# Editing a nanobody against an AraC/XylS-type protein

The target is an HTH araC/xylS-type domain-containing protein from Halomonas sulfidaeris: MIRRYAASLPSNADGWLAGLRDPAVGRALRLLHRDCARHWTVAELAREAGMSRTILSERFTALLGIPPMSYLTSWRMQRAASLLSAGTATLAQITDEIGYESEASFSRAFKRMTGLSPAHWRQSARHR

The starting nanobody, numbered sequentially along its chain: EVQLVESGGGLVQAGGSLRLSCVASGIDISNDHLAWYRQPPGNERDWVATITPSGTYYADSVKGRFTVSRDNAKNTLYLQMNSLEPEDTATYYCWDITKNIWGQGTLVTVSS

This is the structural model for those sequences.
Amino acid sequence: MIRRYAASLPSNADGWLAGLRDPAVGRALRLLHRDCARHWTVAELAREAGMSRTILSERFTALLGIPPMSYLTSWRMQRAASLLSAGTATLAQITDEIGYESEASFSRAFKRMTGLSPAHWRQSARHR
Amino acid sequence: EVQLVESGGGLVQAGGSLRLSCVASGIDISNDHLAWYRQPPGNERDWVATITPSGTYYADSVKGRFTVSRDNAKNTLYLQMNSLEPEDTATYYCWDITKNIWGQGTLVTVSS
């Protein structure tokens, strides 16, 4: 299954258009976007979005193309990229903002997802 | 309105070449950090290559065989894939990392 959320989601991060297709998935998206640093489990997200764990996983993946926790990781990395590009946040501040427990684990995840270390990302963004 | 659309996938024999395209509409990708990912059947999505305004970066498994590039006039990202191996079989996705927009994917099958 391909990731379809980028082609079907609005440019803003509130999950409004996803909510039109499936209100409970829309609620789950808004929770993830507004509190991405929280140590979510699928069970907690499902409860707060008003679904069983199984139904959330199935509907979220059907609508967005990836499971909820994978989506959360992708969202955290995009947020980190944005903060790095904006220029002044430290790695420690970014790590805390997106809910990673250490700068090392953040840096490894960021490089795995983007191919660049956070330092390289910041340098490449500053030469626009 | 805003979308990335991949094309150029298909069936190719080992040792062959394919060129994938990712056309952006509704956004301008010319100064963005852009990436290619792939998802082999039954496996997780893996990073393949990234292009920035200042450079290109590749996963070890594709270095020397794949080249990422962009054509800003056509608002298009490319992946040139040479010396293809069966292990390169996957659905390939483009990702605008700067704007967090993904394409729908294009399937590449490499047969022996």

All structures and binding effects here are computed rather than measured.

## Mutant 1

Is changing the binder's tyrosine 57 to arginine predicted to strengthen binding?

No, binding appears far weaker. Tyr57, in CDR2, rests against target Leu116, and with arginine no reliable complex emerges. A flexible, charged side chain probably covers leucine less well than a ring does.

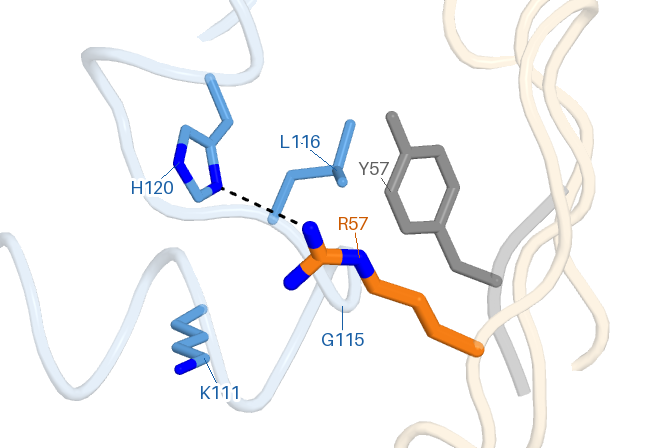
Tyrosine 57 to arginine near target Gly115 and Leu116, with the old side chain gray, the new orange and target residues blue. These views use one predicted model apiece and draw its polar contacts as dashes; a bond that most other predictions lack is treated as absent in the text.

## Mutant 2

What's the predicted verdict on serine 54 to arginine with threonine 98 to asparagine?

No real change. In a shifted pose, CDR2's Arg54 packs against target Ser124, which serine only grazed, and hydrogen-bonds to the target's Arg126 backbone. CDR3's Asn98 brushes target Gln78, as threonine did, and also Trp121. The added contacts bring no net gain, so the working design stays.

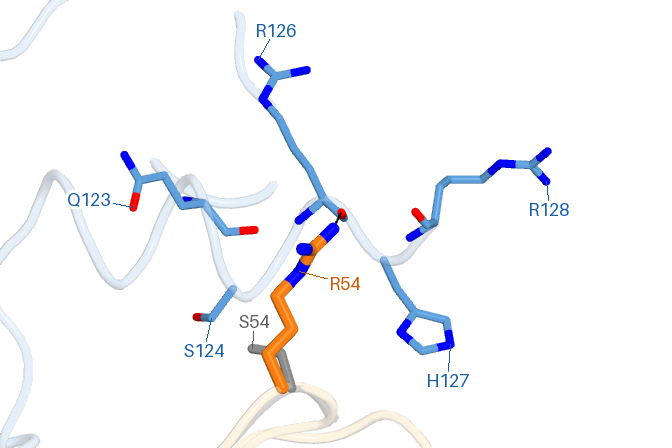
Serine 54 to arginine near target Ser124 and Arg126.

## Mutant 3

Does tryptophan 95 to aspartate compromise predicted recognition of the target?

Yes, severely. Trp95, in CDR3, lies against target Met113, whereas the mutant finds no dependable pose. Aspartate likely fails by replacing a broad nonpolar surface with a small charged group.

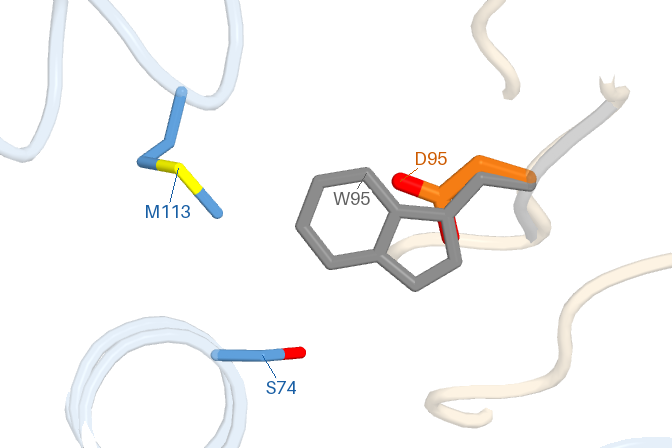
Tryptophan 95 to aspartate, overlaid on the working design's pose, near target Ser74 and Met113.

## Mutant 4

Is the isoleucine 97 to leucine mutant predicted to bind more strongly?

No, it appears weaker. CDR3's Ile97 touches target Thr114 and Trp121; leucine keeps only Thr114 as the pose shifts. The two side chains are equal in size, so the position of the branch seems to matter.

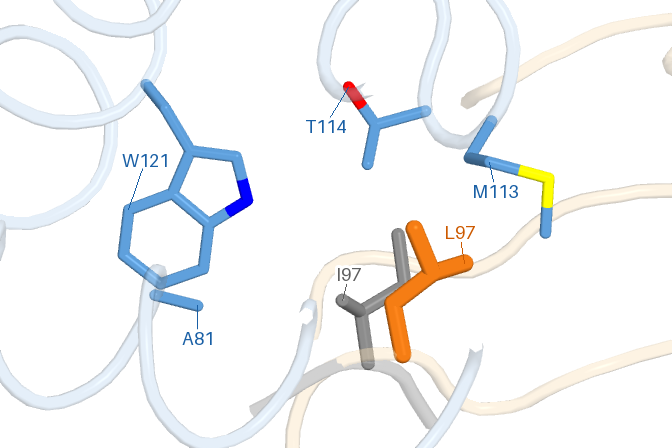
Isoleucine 97 to leucine near target Thr114 and Trp121.

## Mutant 5

How does serine 54 to glycine with isoleucine 101 to glutamate fare in prediction?

It binds more weakly. Gly54 loses a light touch on target Ser124, while CDR3 position 101 has no lasting contact before or after. The pose shifts, bringing binder Arg45 against target Leu9 and binder Trp47 against target Met113. These contacts neither explain the loss nor single out an edit.

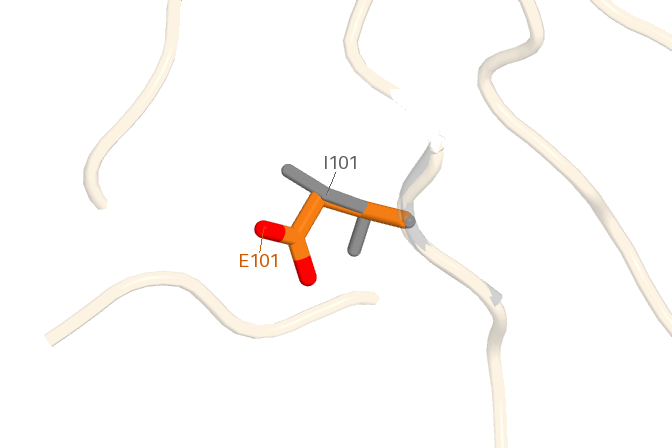
Isoleucine 101 to glutamate, with the earlier binder overlaid on the mutant's pose and no target residue close enough to draw.

## Mutant 6

Is tyrosine 57 to aspartate expected to impair recognition?

Yes, greatly. The ring that covered target Leu116 is gone, and no trustworthy pose remains. Both charges have now failed here, suggesting that the missing ring matters more than the sign.

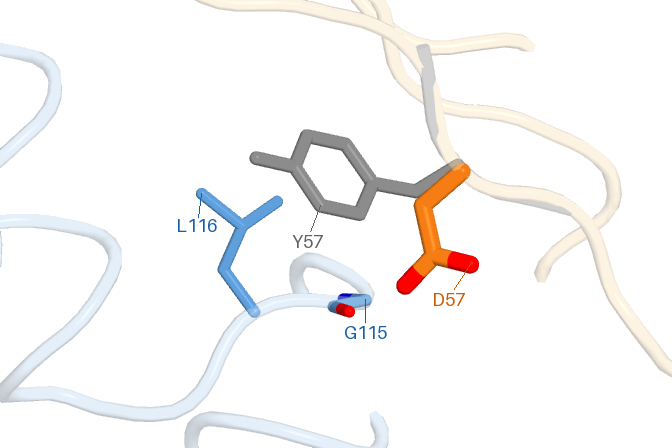
Tyrosine 57 to aspartate, overlaid on the working design's pose, near target Gly115 and Leu116.

## Mutant 7

Is threonine 52 to serine with isoleucine 97 to tyrosine predicted to tighten binding?

No, binding appears much weaker, with no reliable complex. CDR2's Thr52 loses a methyl group beside target Ser124, while Tyr97 may crowd the space by target Thr114 and Trp121. Either edit could be responsible.

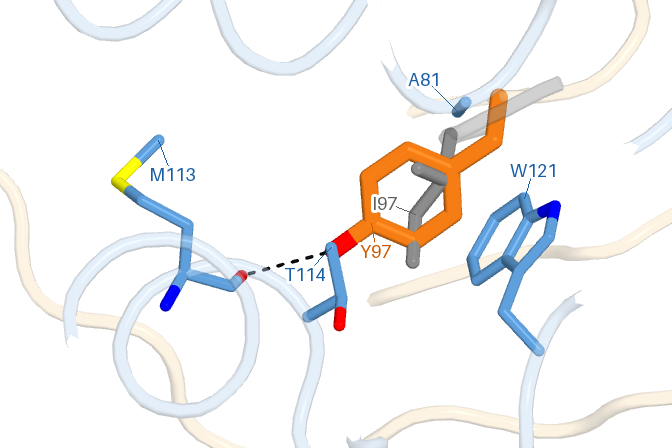
Isoleucine 97 to tyrosine near target Thr114 and Trp121.

## Mutant 8

What's the computed verdict on threonine 50 to isoleucine with threonine 52 to asparagine?

Little changes in strength, but the binder docks differently. Thr50 hydrogen-bonded to the target's Thr114 backbone and touched Leu116, while Thr52 met Ser124. Now Ile50 packs against target Leu63 and Leu64, and Asn52 bonds to the backbone of Ala62 and Leu63. Losing Thr50's hydroxyl may encourage the move. Neither edit is kept.

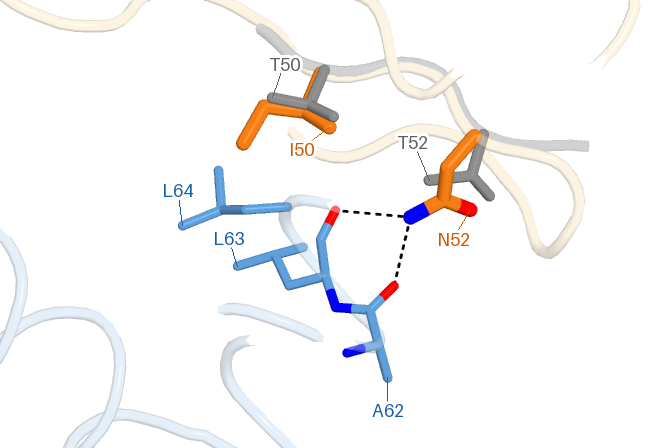
Threonine 50 to isoleucine and threonine 52 to asparagine near target Ala62, Leu63 and Leu64, with the earlier binder overlaid on the mutant's pose.

## Mutant 9

Does tyrosine 57 to serine compromise modelled recognition?

Yes, badly, and no convincing pose is found. Serine is uncharged and retains a hydroxyl, so its failure again points to tyrosine's ring against target Leu116.

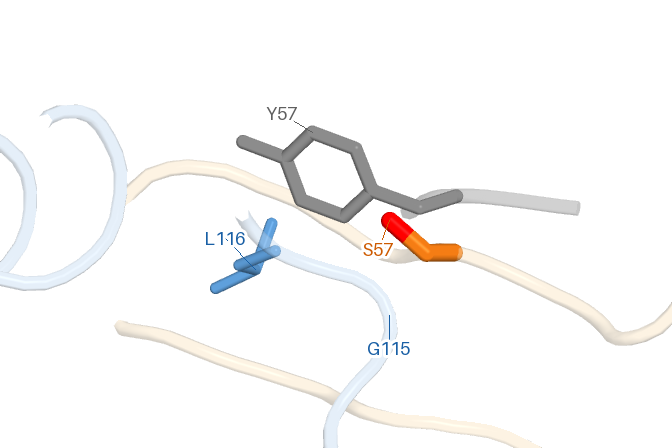
Tyrosine 57 to serine near target Gly115 and Leu116.

## Mutant 10

Is serine 54 to aspartate with glycine 55 to glutamate predicted to bind more strongly?

Yes, it appears stronger, and both CDR2 edits enter the working design. Position 54 trades a faint contact with target Ser124 for one with His127; position 55 still makes no steady contact. As the pose shifts, binder Arg45 hydrogen-bonds to the target's Gly65 backbone and binder Trp95 meets target Ser74. Attraction toward the target's arginine-rich end might help, but no salt bridge appears and neither edit is tested alone.

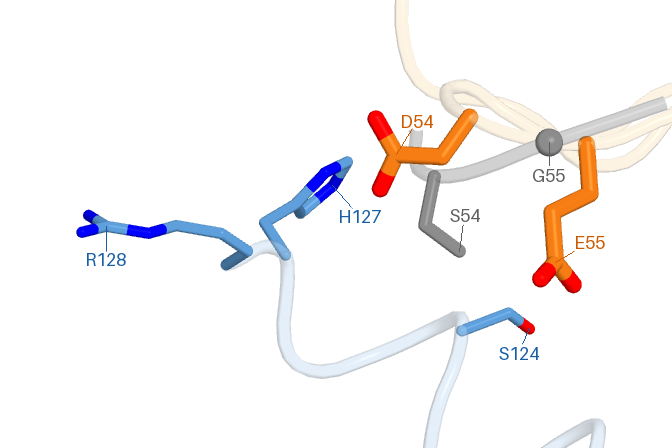
Serine 54 to aspartate and glycine 55 to glutamate near target Ser124, His127 and Arg128.

## Mutant 11

What is the predicted effect of proline 53 to glutamine with isoleucine 97 to tryptophan?

Binding is far weaker, and the pose becomes uncertain. Tryptophan may be too bulky for Ile97's place by target Thr114 and Trp121. Pro53 has no steady contact, but removing it could loosen CDR2, so the cause is unresolved.

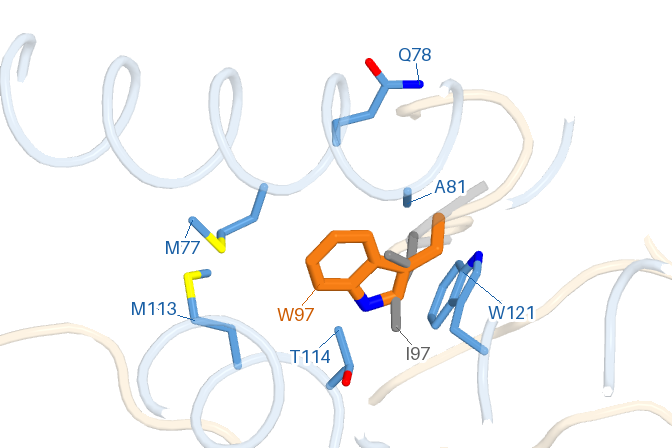
Isoleucine 97 to tryptophan near target Met113, Thr114 and Trp121.

## Mutant 12

Is asparagine 100 to leucine expected to harm recognition?

Yes, severely. CDR3's Asn100 sits against target Gln78, and leucine yields no dependable complex. The contacts do not reveal why, though added hydrophobicity alone is evidently insufficient.

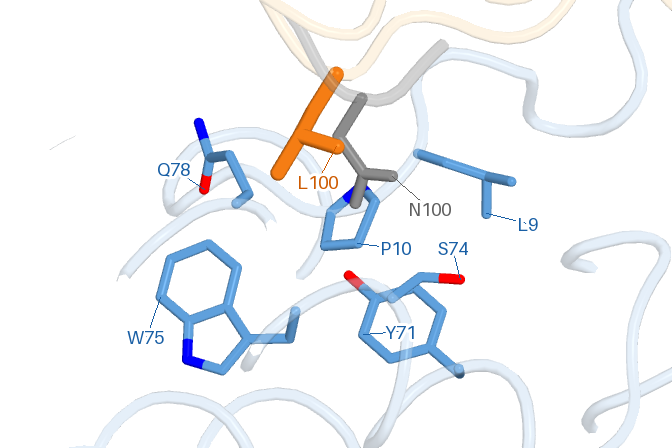
Asparagine 100 to leucine near target Tyr71, Ser74, Trp75 and Gln78.

## Mutant 13

Is the asparagine 100 to aspartate mutant predicted to bind more tightly?

No, it appears far weaker and lacks a reliable pose. Aspartate is nearly the same shape as asparagine, so the likely problem is a negative charge pressed against target Gln78 and its uncharged neighbors.

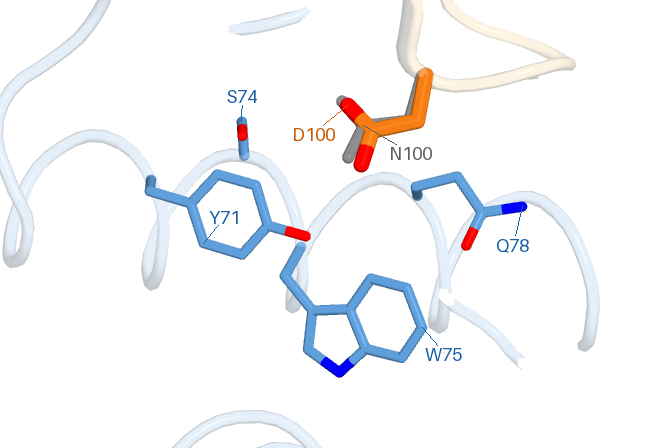
Asparagine 100 to aspartate, overlaid on the working design's pose, near target Trp75 and Gln78.

## Mutant 14

What's the modelled verdict on isoleucine 101 to aspartate?

Binding weakens. In the current working design, Ile101 packs against target Ser8. Aspartate gives up that contact and sits near target Asp14, where the like charges probably repel.

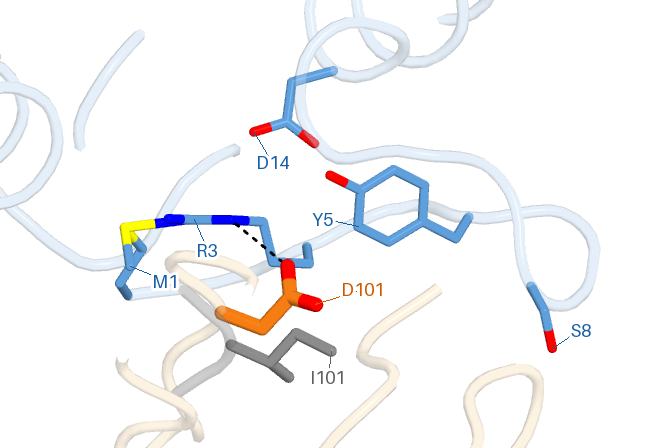
Isoleucine 101 to aspartate near target Ser8 and Asp14.

## Mutant 15

Does threonine 52 to tryptophan compromise predicted recognition?

Yes, heavily, leaving no credible pose. Thr52 now fits against target Leu116 and Ser124, a space that probably cannot hold tryptophan's double ring.

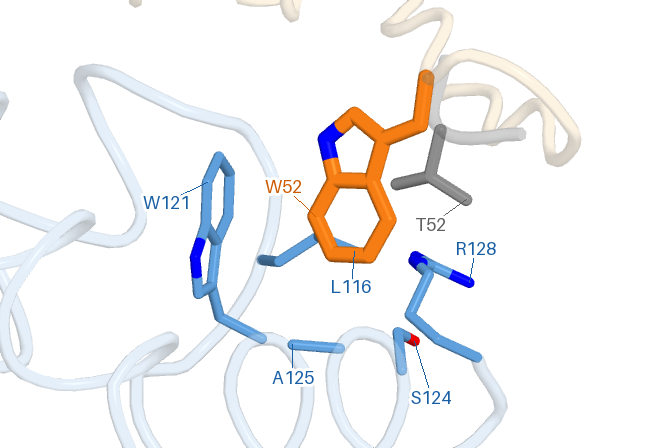
Threonine 52 to tryptophan near target Leu116, Trp121 and Ser124.

## Mutant 16

Is asparagine 100 to phenylalanine predicted to strengthen binding?

Yes, binding appears stronger, and the edit is carried forward. Phe100 keeps the contact with target Gln78 and adds Tyr71, Ser74 and Trp75, although binder Thr52 loses target Leu116. Since leucine failed here, this partly aromatic patch seems to favor a flat ring.

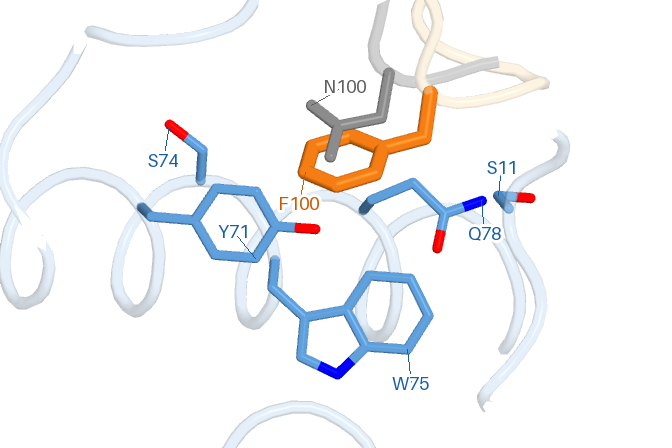
Asparagine 100 to phenylalanine near target Tyr71, Ser74, Trp75 and Gln78.

## Mutant 17

What's the predicted verdict on threonine 98 to tyrosine?

Binding strengthens, and the edit is kept. Tyr98 preserves threonine's backbone hydrogen bond to target Gln78, packs against Ala81, Ser82, Ser85 and Trp121, and also hydrogen-bonds to Trp121. Binder Thr52 gains contact with target Ser124, while binder Ile97 loses target Thr114. A long ring with a polar tip plausibly reaches surface that threonine and asparagine cannot cover.

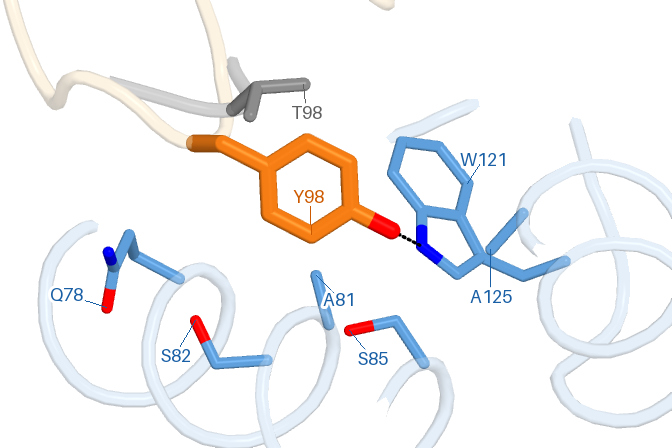
Threonine 98 to tyrosine near target Gln78, Ala81, Ser82, Ser85 and Trp121.

## What the target asks of a binder

The best design carries Asp54, Glu55, Tyr98 and Phe100, and is predicted to bind far better than the start, in a confidently modelled complex: EVQLVESGGGLVQAGGSLRLSCVASGIDISNDHLAWYRQPPGNERDWVATITPDETYYADSVKGRFTVSRDNAKNTLYLQMNSLEPEDTATYYCWDIYKFIWGQGTLVTVSS

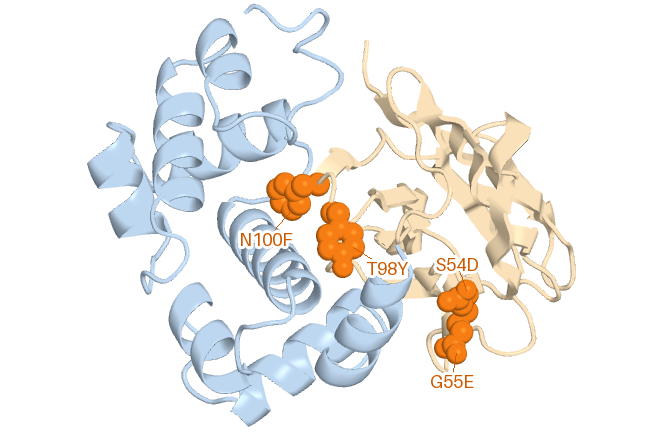
The final complex, with the target pale blue, the binder pale orange and the changed side chains as orange spheres.

The predictions favor aromatic side chains at several binder positions: Tyr57 on target Leu116, Trp95 by Ser74, Phe100 against Tyr71 and Trp75, and Tyr98 spanning the Gln78 to Ser85 helix and Trp121. Compact, beta-branched residues suit the positions between them, with Ile97 on target Trp121, Thr52 on Ser124 and Thr50 bonding to the Thr114 backbone. Asp54 and Glu55 are favored as a pair, for uncertain reasons.

Several unedited binder residues complete the modelled interface. Tyr37 and Trp47 hydrogen-bond to the target backbone at Met113 and Thr114, His33 bonds to target Ser124 and Arg45 to Ser74, while Trp102 packs against target Ile66 and Tyr71.

The predictions argue against removing the rings at binder positions 57 and 95, placing aspartate at 95, 100 or 101, and using leucine at 97 or 100. They also disfavor tryptophan at 52 and possibly large rings at 97, though those were tried only alongside other edits.